# Substitutions in a minibinder against a DinB family protein

The target is a DinB family protein from Paenibacillus xylanilyticus.

Target sequence: MVNYNDERLIRLVKDMSAEELQFKGPAHDVNSTAQLLRHISVVLLHWVFRLQSQEVPAGYTEKYGPMFDADGKLPLIPDLTIQTWLQEHSSIREMFRSVCLSLQDHDLERVVPYENGEGAVIRWSLFHIADHCRHHYAHIVYLRRTYSEQFKG

Starting binder sequence: MLTKEELYKLVEEAFGEIKDPEAIMDASDEFIDKNDINFDDYYKVKSEFLDKHFGIKIDPMFYV

Every structure here is predicted, and every binding outcome is computed from those structures rather than measured.

## 1. D59R+F62N

Problem: In the binder's C-terminal loop, Asp59 hydrogen-bonds to target Trp47 and forms a salt bridge with Arg50. Binder Phe62 rests against the target's Val43, Trp47, His128, Ile129 and His132. If only improvements are worth keeping, does D59R+F62N qualify?

Solution: It doesn't; predicted binding goes down, and no reliable bound arrangement emerges. Arginine may repel target Arg50, while asparagine gives up a broad hydrophobic surface. The starting design remains the current lead.

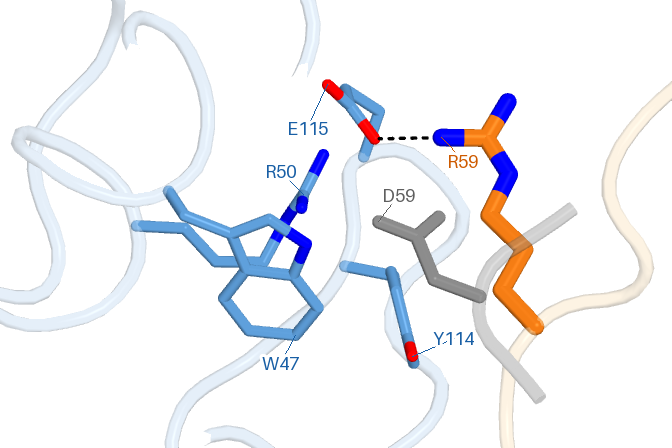
D59R, with the old side chain gray, the new one orange, and target Trp47, Arg50, Tyr114 and Glu115 blue. In every panel, a dashed line is a polar contact in that particular model; the text counts only contacts that most of the models share.

## 2. I32W+K57R

Problem: Binder Ile32, in helix 2, grazes target His135 and Ala138, and binder loop residue Lys57 makes a backbone hydrogen bond to target Tyr114. Say we introduce I32W+K57R. Gain, loss, or no real change?

Solution: A predicted loss. Trp32 meets target Ala138 and Val141, and Arg57 keeps the backbone bond, but binder Tyr42 and Ile56 lose packing. The bulky tryptophan may disturb the fit, though its effect is not isolated.

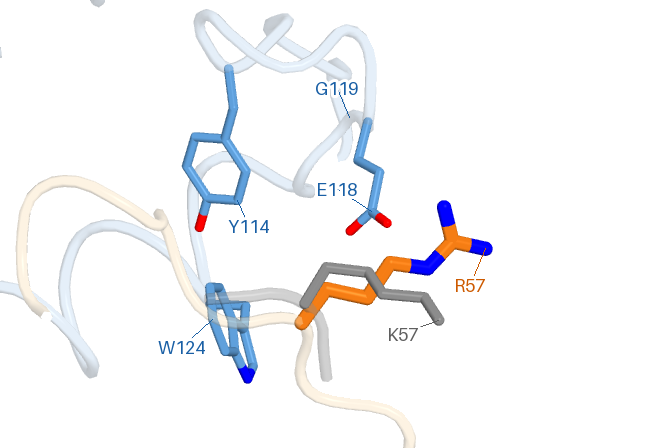
K57R with target Tyr114, Glu118, Gly119 and Trp124.

## 3. Y43E+M61T

Problem: Binder Tyr43, in helix 3, lies against target His132 and His135. Binder loop residue Met61 touches target Val43, His46 and Met67. What happens to binding in the Y43E+M61T variant?

Solution: It is predicted to go up, making this the current lead. The binder shifts, and Thr61 meets target Phe68. Glu43 forms a salt bridge with target Arg134 and a hydrogen bond with His135. These polar contacts may outweigh repulsion from target Asp131, although either substitution could drive the gain.

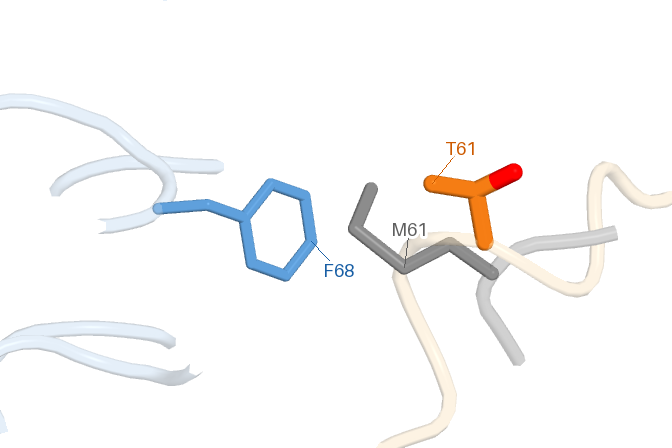
M61T with target Phe68, the old binder overlaid on the new pose.

## 4. K4I+S47N

Problem: Neither Lys4, in binder helix 1, nor Ser47, in helix 3, consistently touches the target. Consider K4I+S47N. Does it raise, lower, or preserve binding?

Solution: It raises predicted binding, and both substitutions join the current lead. Ile4 still has no lasting contact, and Asn47 only brushes target Asp131, so the contacts do not explain the gain.

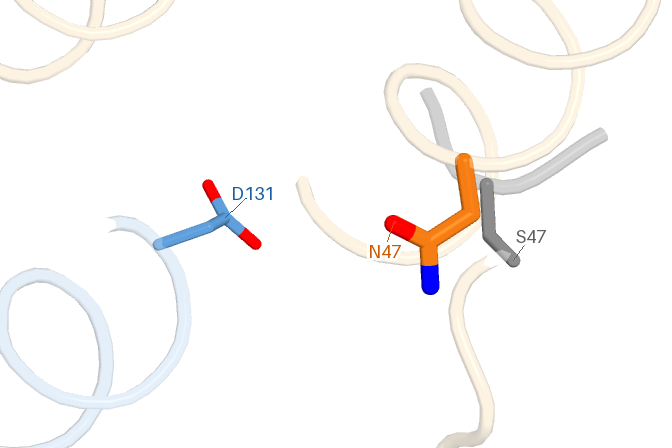
S47N with target Asp131.

## 5. K46Y+T61M

Problem: Binder Lys46, in helix 3, forms a salt bridge with target Asp131 and lies against Arg134. In the current lead, binder Thr61 touches target Glu115. On a budget for improvements only, does K46Y+T61M qualify?

Solution: It doesn't; predicted binding falls sharply. Tyr46 hydrogen-bonds to target Asp131, and Met61 reaches target His46 and Met67. Losing the positive charge beside Asp131 is a plausible cause, but this variant cannot separate the substitutions.

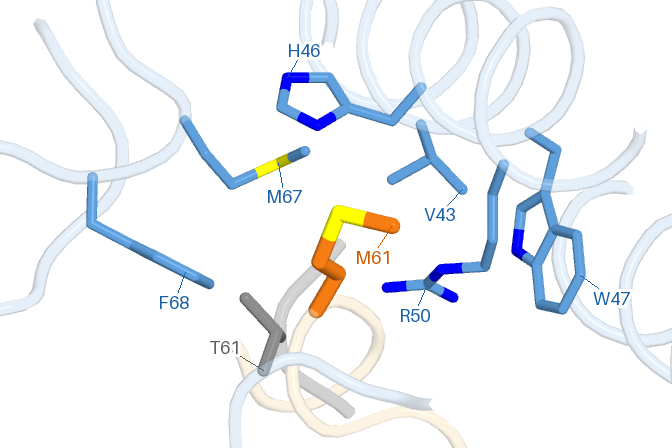
T61M with target Val43, His46, Met67 and Phe68, the old binder overlaid on the new pose.

## 6. L50V+Y63W

Problem: Binder Leu50, in helix 3, leans on target Phe127. Binder loop residue Tyr63 hydrogen-bonds to target Asp131 and the His132 backbone, and touches His135. Say we build L50V+Y63W. Gain, loss, or no real change?

Solution: A large predicted loss. Val50 has no stable partner, and Trp63 merely skims target Phe68. Valine is probably too short, while tryptophan is bulkier than tyrosine and lacks its hydroxyl.

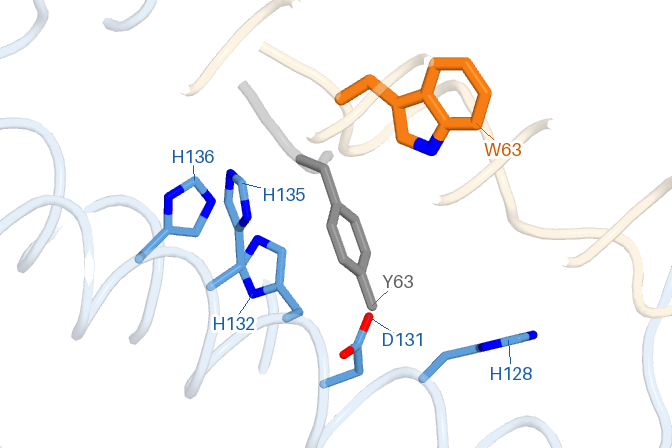
Y63W with target Asp131, His132, His135 and His136.

## 7. I58E+T61R

Problem: In the binder's loop, Ile58 covers target Phe127 and His128, while Thr61 touches target Glu115. What happens to binding with I58E+T61R?

Solution: It is predicted to drop steeply. The binder shifts, and Glu58 hydrogen-bonds to target His128 but leaves Phe127. Arg61 pairs with target Glu115 and hydrogen-bonds to His46, yet sits near the positive Arg50. The new polar bonds apparently cannot repay lost hydrophobic packing and added repulsion.

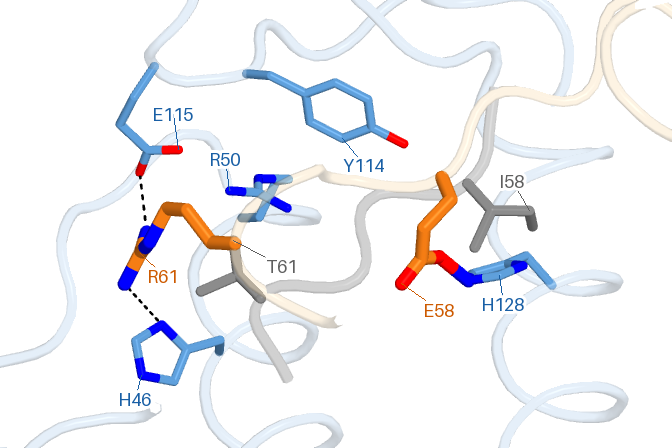
I58E+T61R with target His46, Arg50, Glu115 and His128, the old binder overlaid on the new pose.

## 8. M25E+Y63P

Problem: Binder Met25, in helix 2, nestles among target Met1, Phe127, Ala130 and Asp131. Binder Tyr63 bonds to target Asp131 and His132. Does M25E+Y63P raise, lower, or preserve binding?

Solution: It greatly lowers predicted binding, and the binder cannot be placed with confidence. Glutamate would bring negative charge to a mostly nonpolar patch beside target Asp131, while proline removes the aromatic side chain and constrains the loop. Either could be responsible.

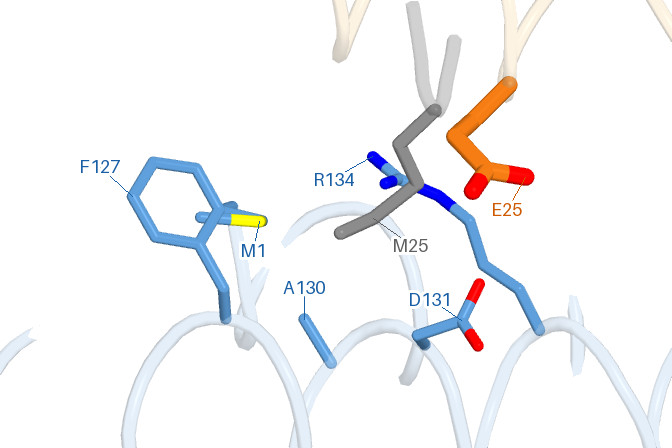
M25E with target Met1, Phe127, Ala130 and Asp131.

## 9. K46Y

Problem: Binder Lys46 pairs with target Asp131, close to the like-charged Arg134. If only gains count, does K46Y qualify by itself?

Solution: It doesn't; predicted binding is far weaker, so this substitution could account for the drop in variant 5. Tyr46 hydrogen-bonds to target Asp131, while binder Glu43 loses its salt bridge to target Arg134. A neutral hydroxyl seems a poor replacement for lysine's charge.

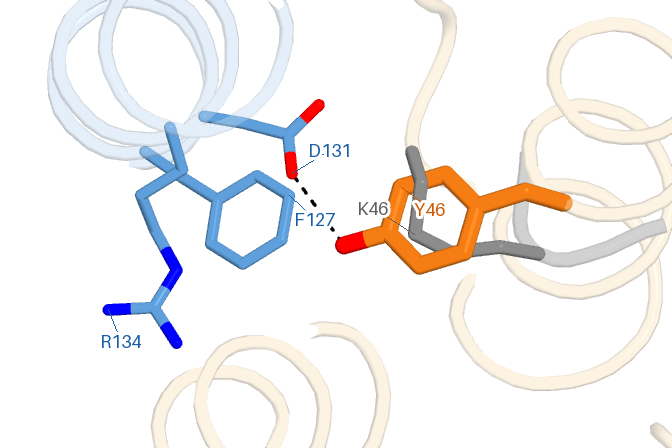
K46Y with target Phe127, Asp131 and Arg134.

## 10. F39V+Y63E

Problem: Binder Phe39, in helix 3, lies across target His135, Ala138 and His139, and binder Tyr63 bonds to target Asp131 and His132. Say we make F39V+Y63E. Gain, loss, or no real change?

Solution: A large loss is predicted. Val39 keeps target Ala138 and His139 but misses His135, and Glu63 only grazes target Phe68. Removing the rings likely costs packing, and target Asp131 may repel the glutamate.

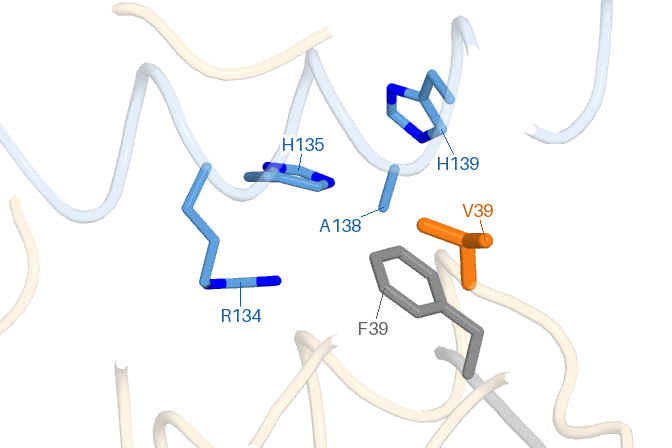
F39V with target His135, Ala138 and His139.

## 11. D20S

Problem: Binder Asp20, in the loop before helix 2, has no persistent target contact. What happens to binding in the D20S variant?

Solution: It is expected to go down. Ser20 likewise has no partner, but target Arg134 trades its salt bridge with binder Glu43 for one with binder Asp26. The effect looks indirect; aspartate may help set the start of helix 2.

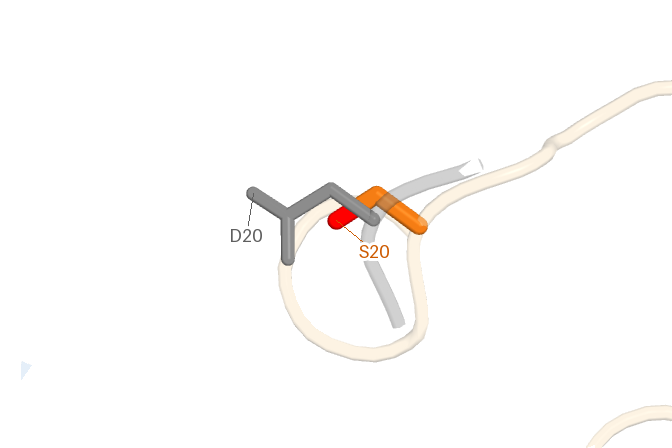
D20S, with no target residue near enough to draw.

## 12. F39M+E43M

Problem: Binder Phe39 and Glu43 both touch target His135; the former also covers target Ala138 and His139, and the latter pairs with target Arg134. Consider F39M+E43M. Does it raise, lower, or preserve binding?

Solution: It lowers predicted binding severely, leaving no dependable model of the complex. Flexible methionines probably replace neither the flat ring nor the carboxylate's polar bonds.

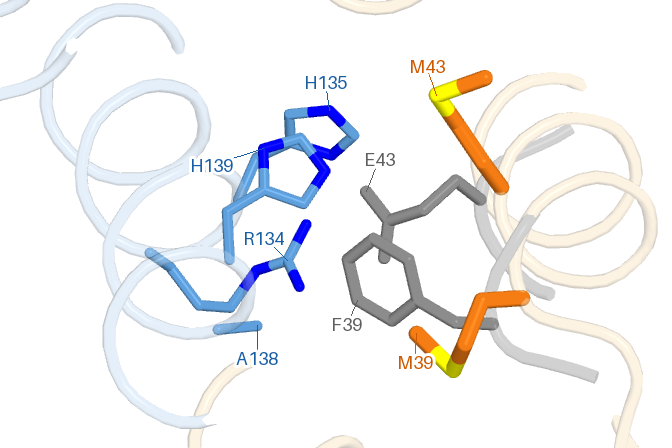
F39M+E43M overlaid on the earlier design's pose, with target Arg134, His135, Ala138 and His139.

## 13. E22R+I58M

Problem: Binder Glu22, in helix 2, touches target Met1, and binder Ile58 sits on target Phe127 and His128. With room only for improvements, does E22R+I58M qualify?

Solution: It doesn't; computed binding falls a long way. Both new residues keep the old partners, and Met58 adds target Asp131, so the contacts leave this loss unexplained.

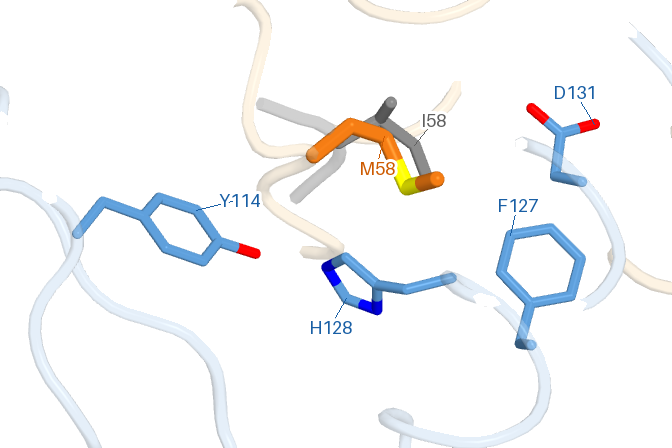
I58M with target Tyr114, Phe127, His128 and Asp131.

## 14. P21E+M25L

Problem: In binder helix 2, Pro21 rests on target Trp124 and Phe127, and Met25 contacts target Met1, Phe127, Ala130 and Asp131. Say we engineer P21E+M25L. Gain, loss, or no real change?

Solution: A large predicted loss. Glu21 keeps proline's neighbors, Leu25 loses target Ala130, and binder Phe39 leaves target His135. A charge may suit the aromatic patch poorly, and branched leucine may fit less well than methionine.

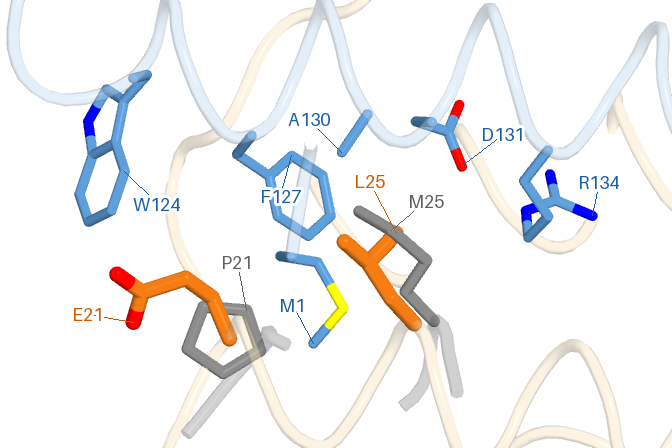
P21E+M25L with target Met1, Trp124, Phe127 and Ala130.

## 15. F54N+F62Y

Problem: Binder Phe54, in helix 3, brushes target Trp124. Binder Phe62 now makes backbone hydrogen bonds to target His39, His132 and His136, and packs among His39, Val43, Met67, Phe68 and Glu115. What happens with F54N+F62Y?

Solution: Predicted binding plunges, and the binder's placement becomes uncertain. The added hydroxyl may not fit around position 62, or losing Phe54 may loosen the binder's own fold.

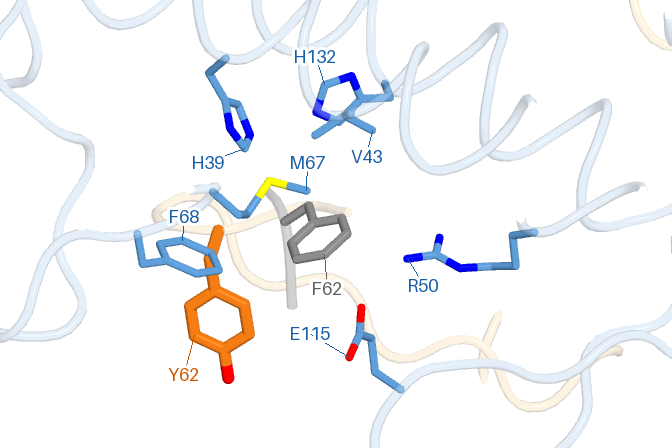
F62Y with target His39, Val43, Met67, Phe68 and Glu115.

## 16. K57D

Problem: Binder Lys57 engages target Tyr114 through a backbone hydrogen bond. Consider K57D. Does it raise, lower, or preserve binding?

Solution: It lowers predicted binding greatly. The backbone bond disappears, and Asp57 lies near target Glu118. Repulsion between these acids probably displaces the loop, which suggests that a side chain can matter even where the backbone makes the contact.

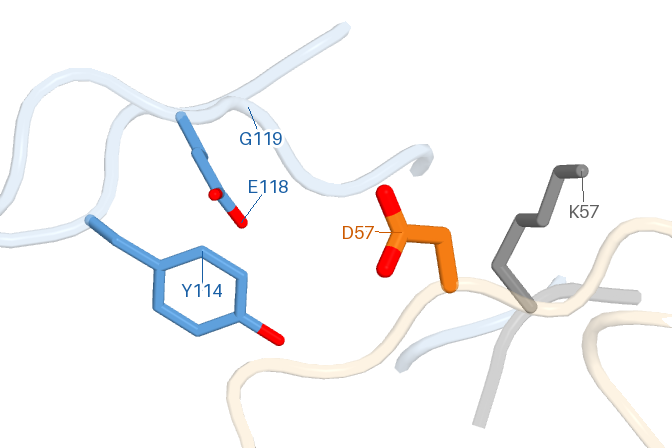
K57D with target Tyr114, Glu118 and Gly119.

## 17. E43L+K57R

Problem: Binder Glu43 bonds to target Arg134 and His135, near Asp131, and binder Lys57 bonds to target Tyr114. If the budget covers only gains, does E43L+K57R qualify?

Solution: It doesn't; predicted binding is about flat, and the current lead stays. Leu43 retains only packing against target His135. Arg57 keeps the backbone bond and adds a salt bridge to target Glu118, which may offset the polar bonds lost at position 43.

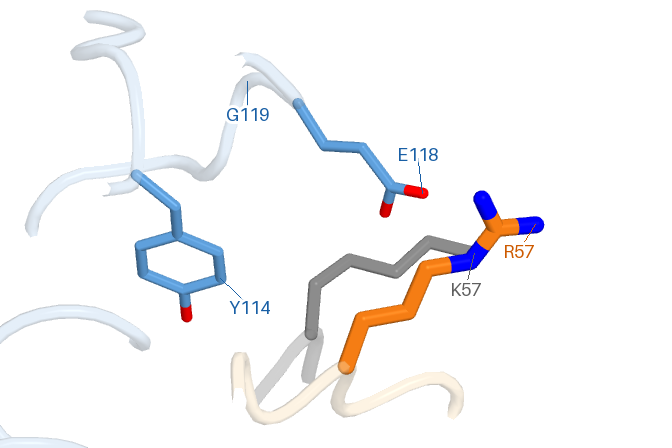
K57R with target Tyr114, Glu118 and Gly119.

## 18. E43Y

Problem: Binder Glu43 pairs with target Arg134 and hydrogen-bonds to His135. Say we restore the starting residue with E43Y. Gain, loss, or no real change?

Solution: A large predicted loss. Tyr43 touches target His135 but makes neither polar bond, which supports a role for Y43E in variant 3. Since leucine is tolerated alongside K57R, tyrosine's bulk or the absence of a compensating salt bridge may also matter.

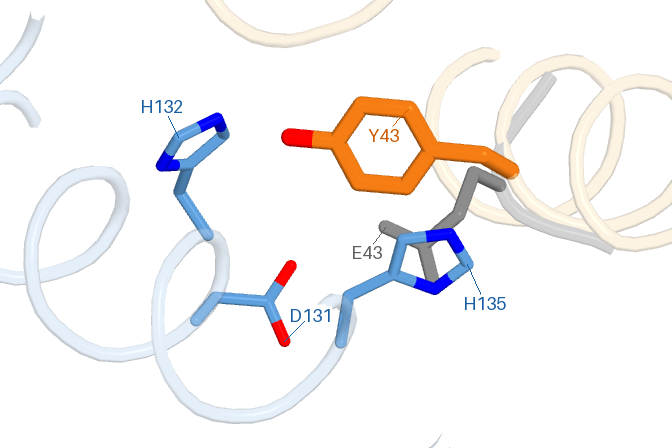
E43Y with target Asp131, His132 and His135, the old binder overlaid on the new pose.

## 19. I32V

Problem: In the current lead, binder Ile32 in helix 2 makes no regular contact with the target. What happens to binding in the I32V variant?

Solution: It is predicted to go up, and this becomes the current lead. Val32 also lacks a target partner, but salt bridges appear between binder Asp29 and target Arg134, and between binder Asp59 and target Arg50. A smaller side chain may let the binder settle better, consistent with the loss in the Trp32 variant.

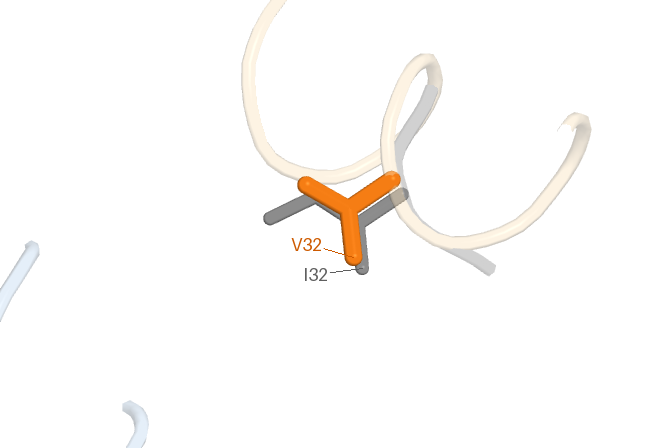
I32V, with no target residue near enough to draw.

## What the target wants from a binder

The best design overall carries K4I+I32V+Y43E+S47N+M61T and is predicted to bind far better than the start, with a confidently modelled interface.

Final binder sequence: MLTIEELYKLVEEAFGEIKDPEAIMDASDEFVDKNDINFDDYEKVKNEFLDKHFGIKIDPTFYV

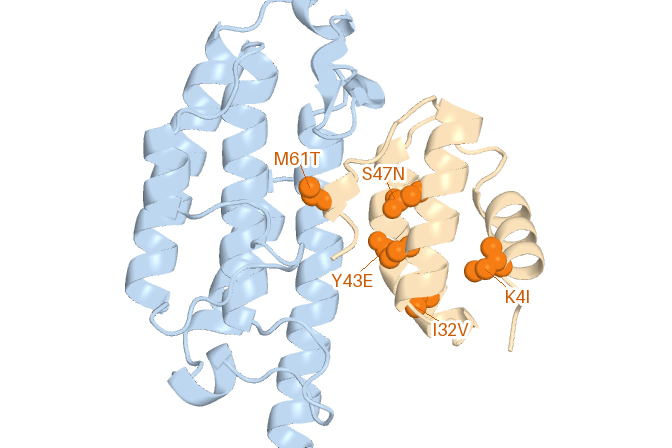
The final complex, with the target pale blue, the binder pale orange, and side chains that differ from the start as orange spheres.

The predictions favor nonpolar cover for the target's Trp124 and Phe127 patch, supplied by binder Pro21, Met25, Leu50 and Ile56, and a ring at binder position 39 against target His135, Ala138 and His139. They also favor complementary charges: binder Lys46 for target Asp131, binder Asp29 and Glu43 for target Arg134, and binder Asp59 for target Arg50.

In the binder's loop, they favor a positive residue at 57 with its backbone bonded to target Tyr114, and Thr61 against target Met67 and Phe68. Binder Phe62 ends up against target Asp131, His132 and His135, where binder Tyr63 sits in an earlier lead, so the loop's exact arrangement is less certain than its apparent preference for these aromatics. Away from direct contact, valine is favored over isoleucine at binder position 32.

The clearest things to avoid, each predicted to weaken binding by itself, are tyrosine at binder position 43 or 46, aspartate at 57 and serine at 20. Replacing binder Met25, Phe39, Ile58, Phe62 or Tyr63 also looks unfavorable, though that evidence comes only from paired substitutions.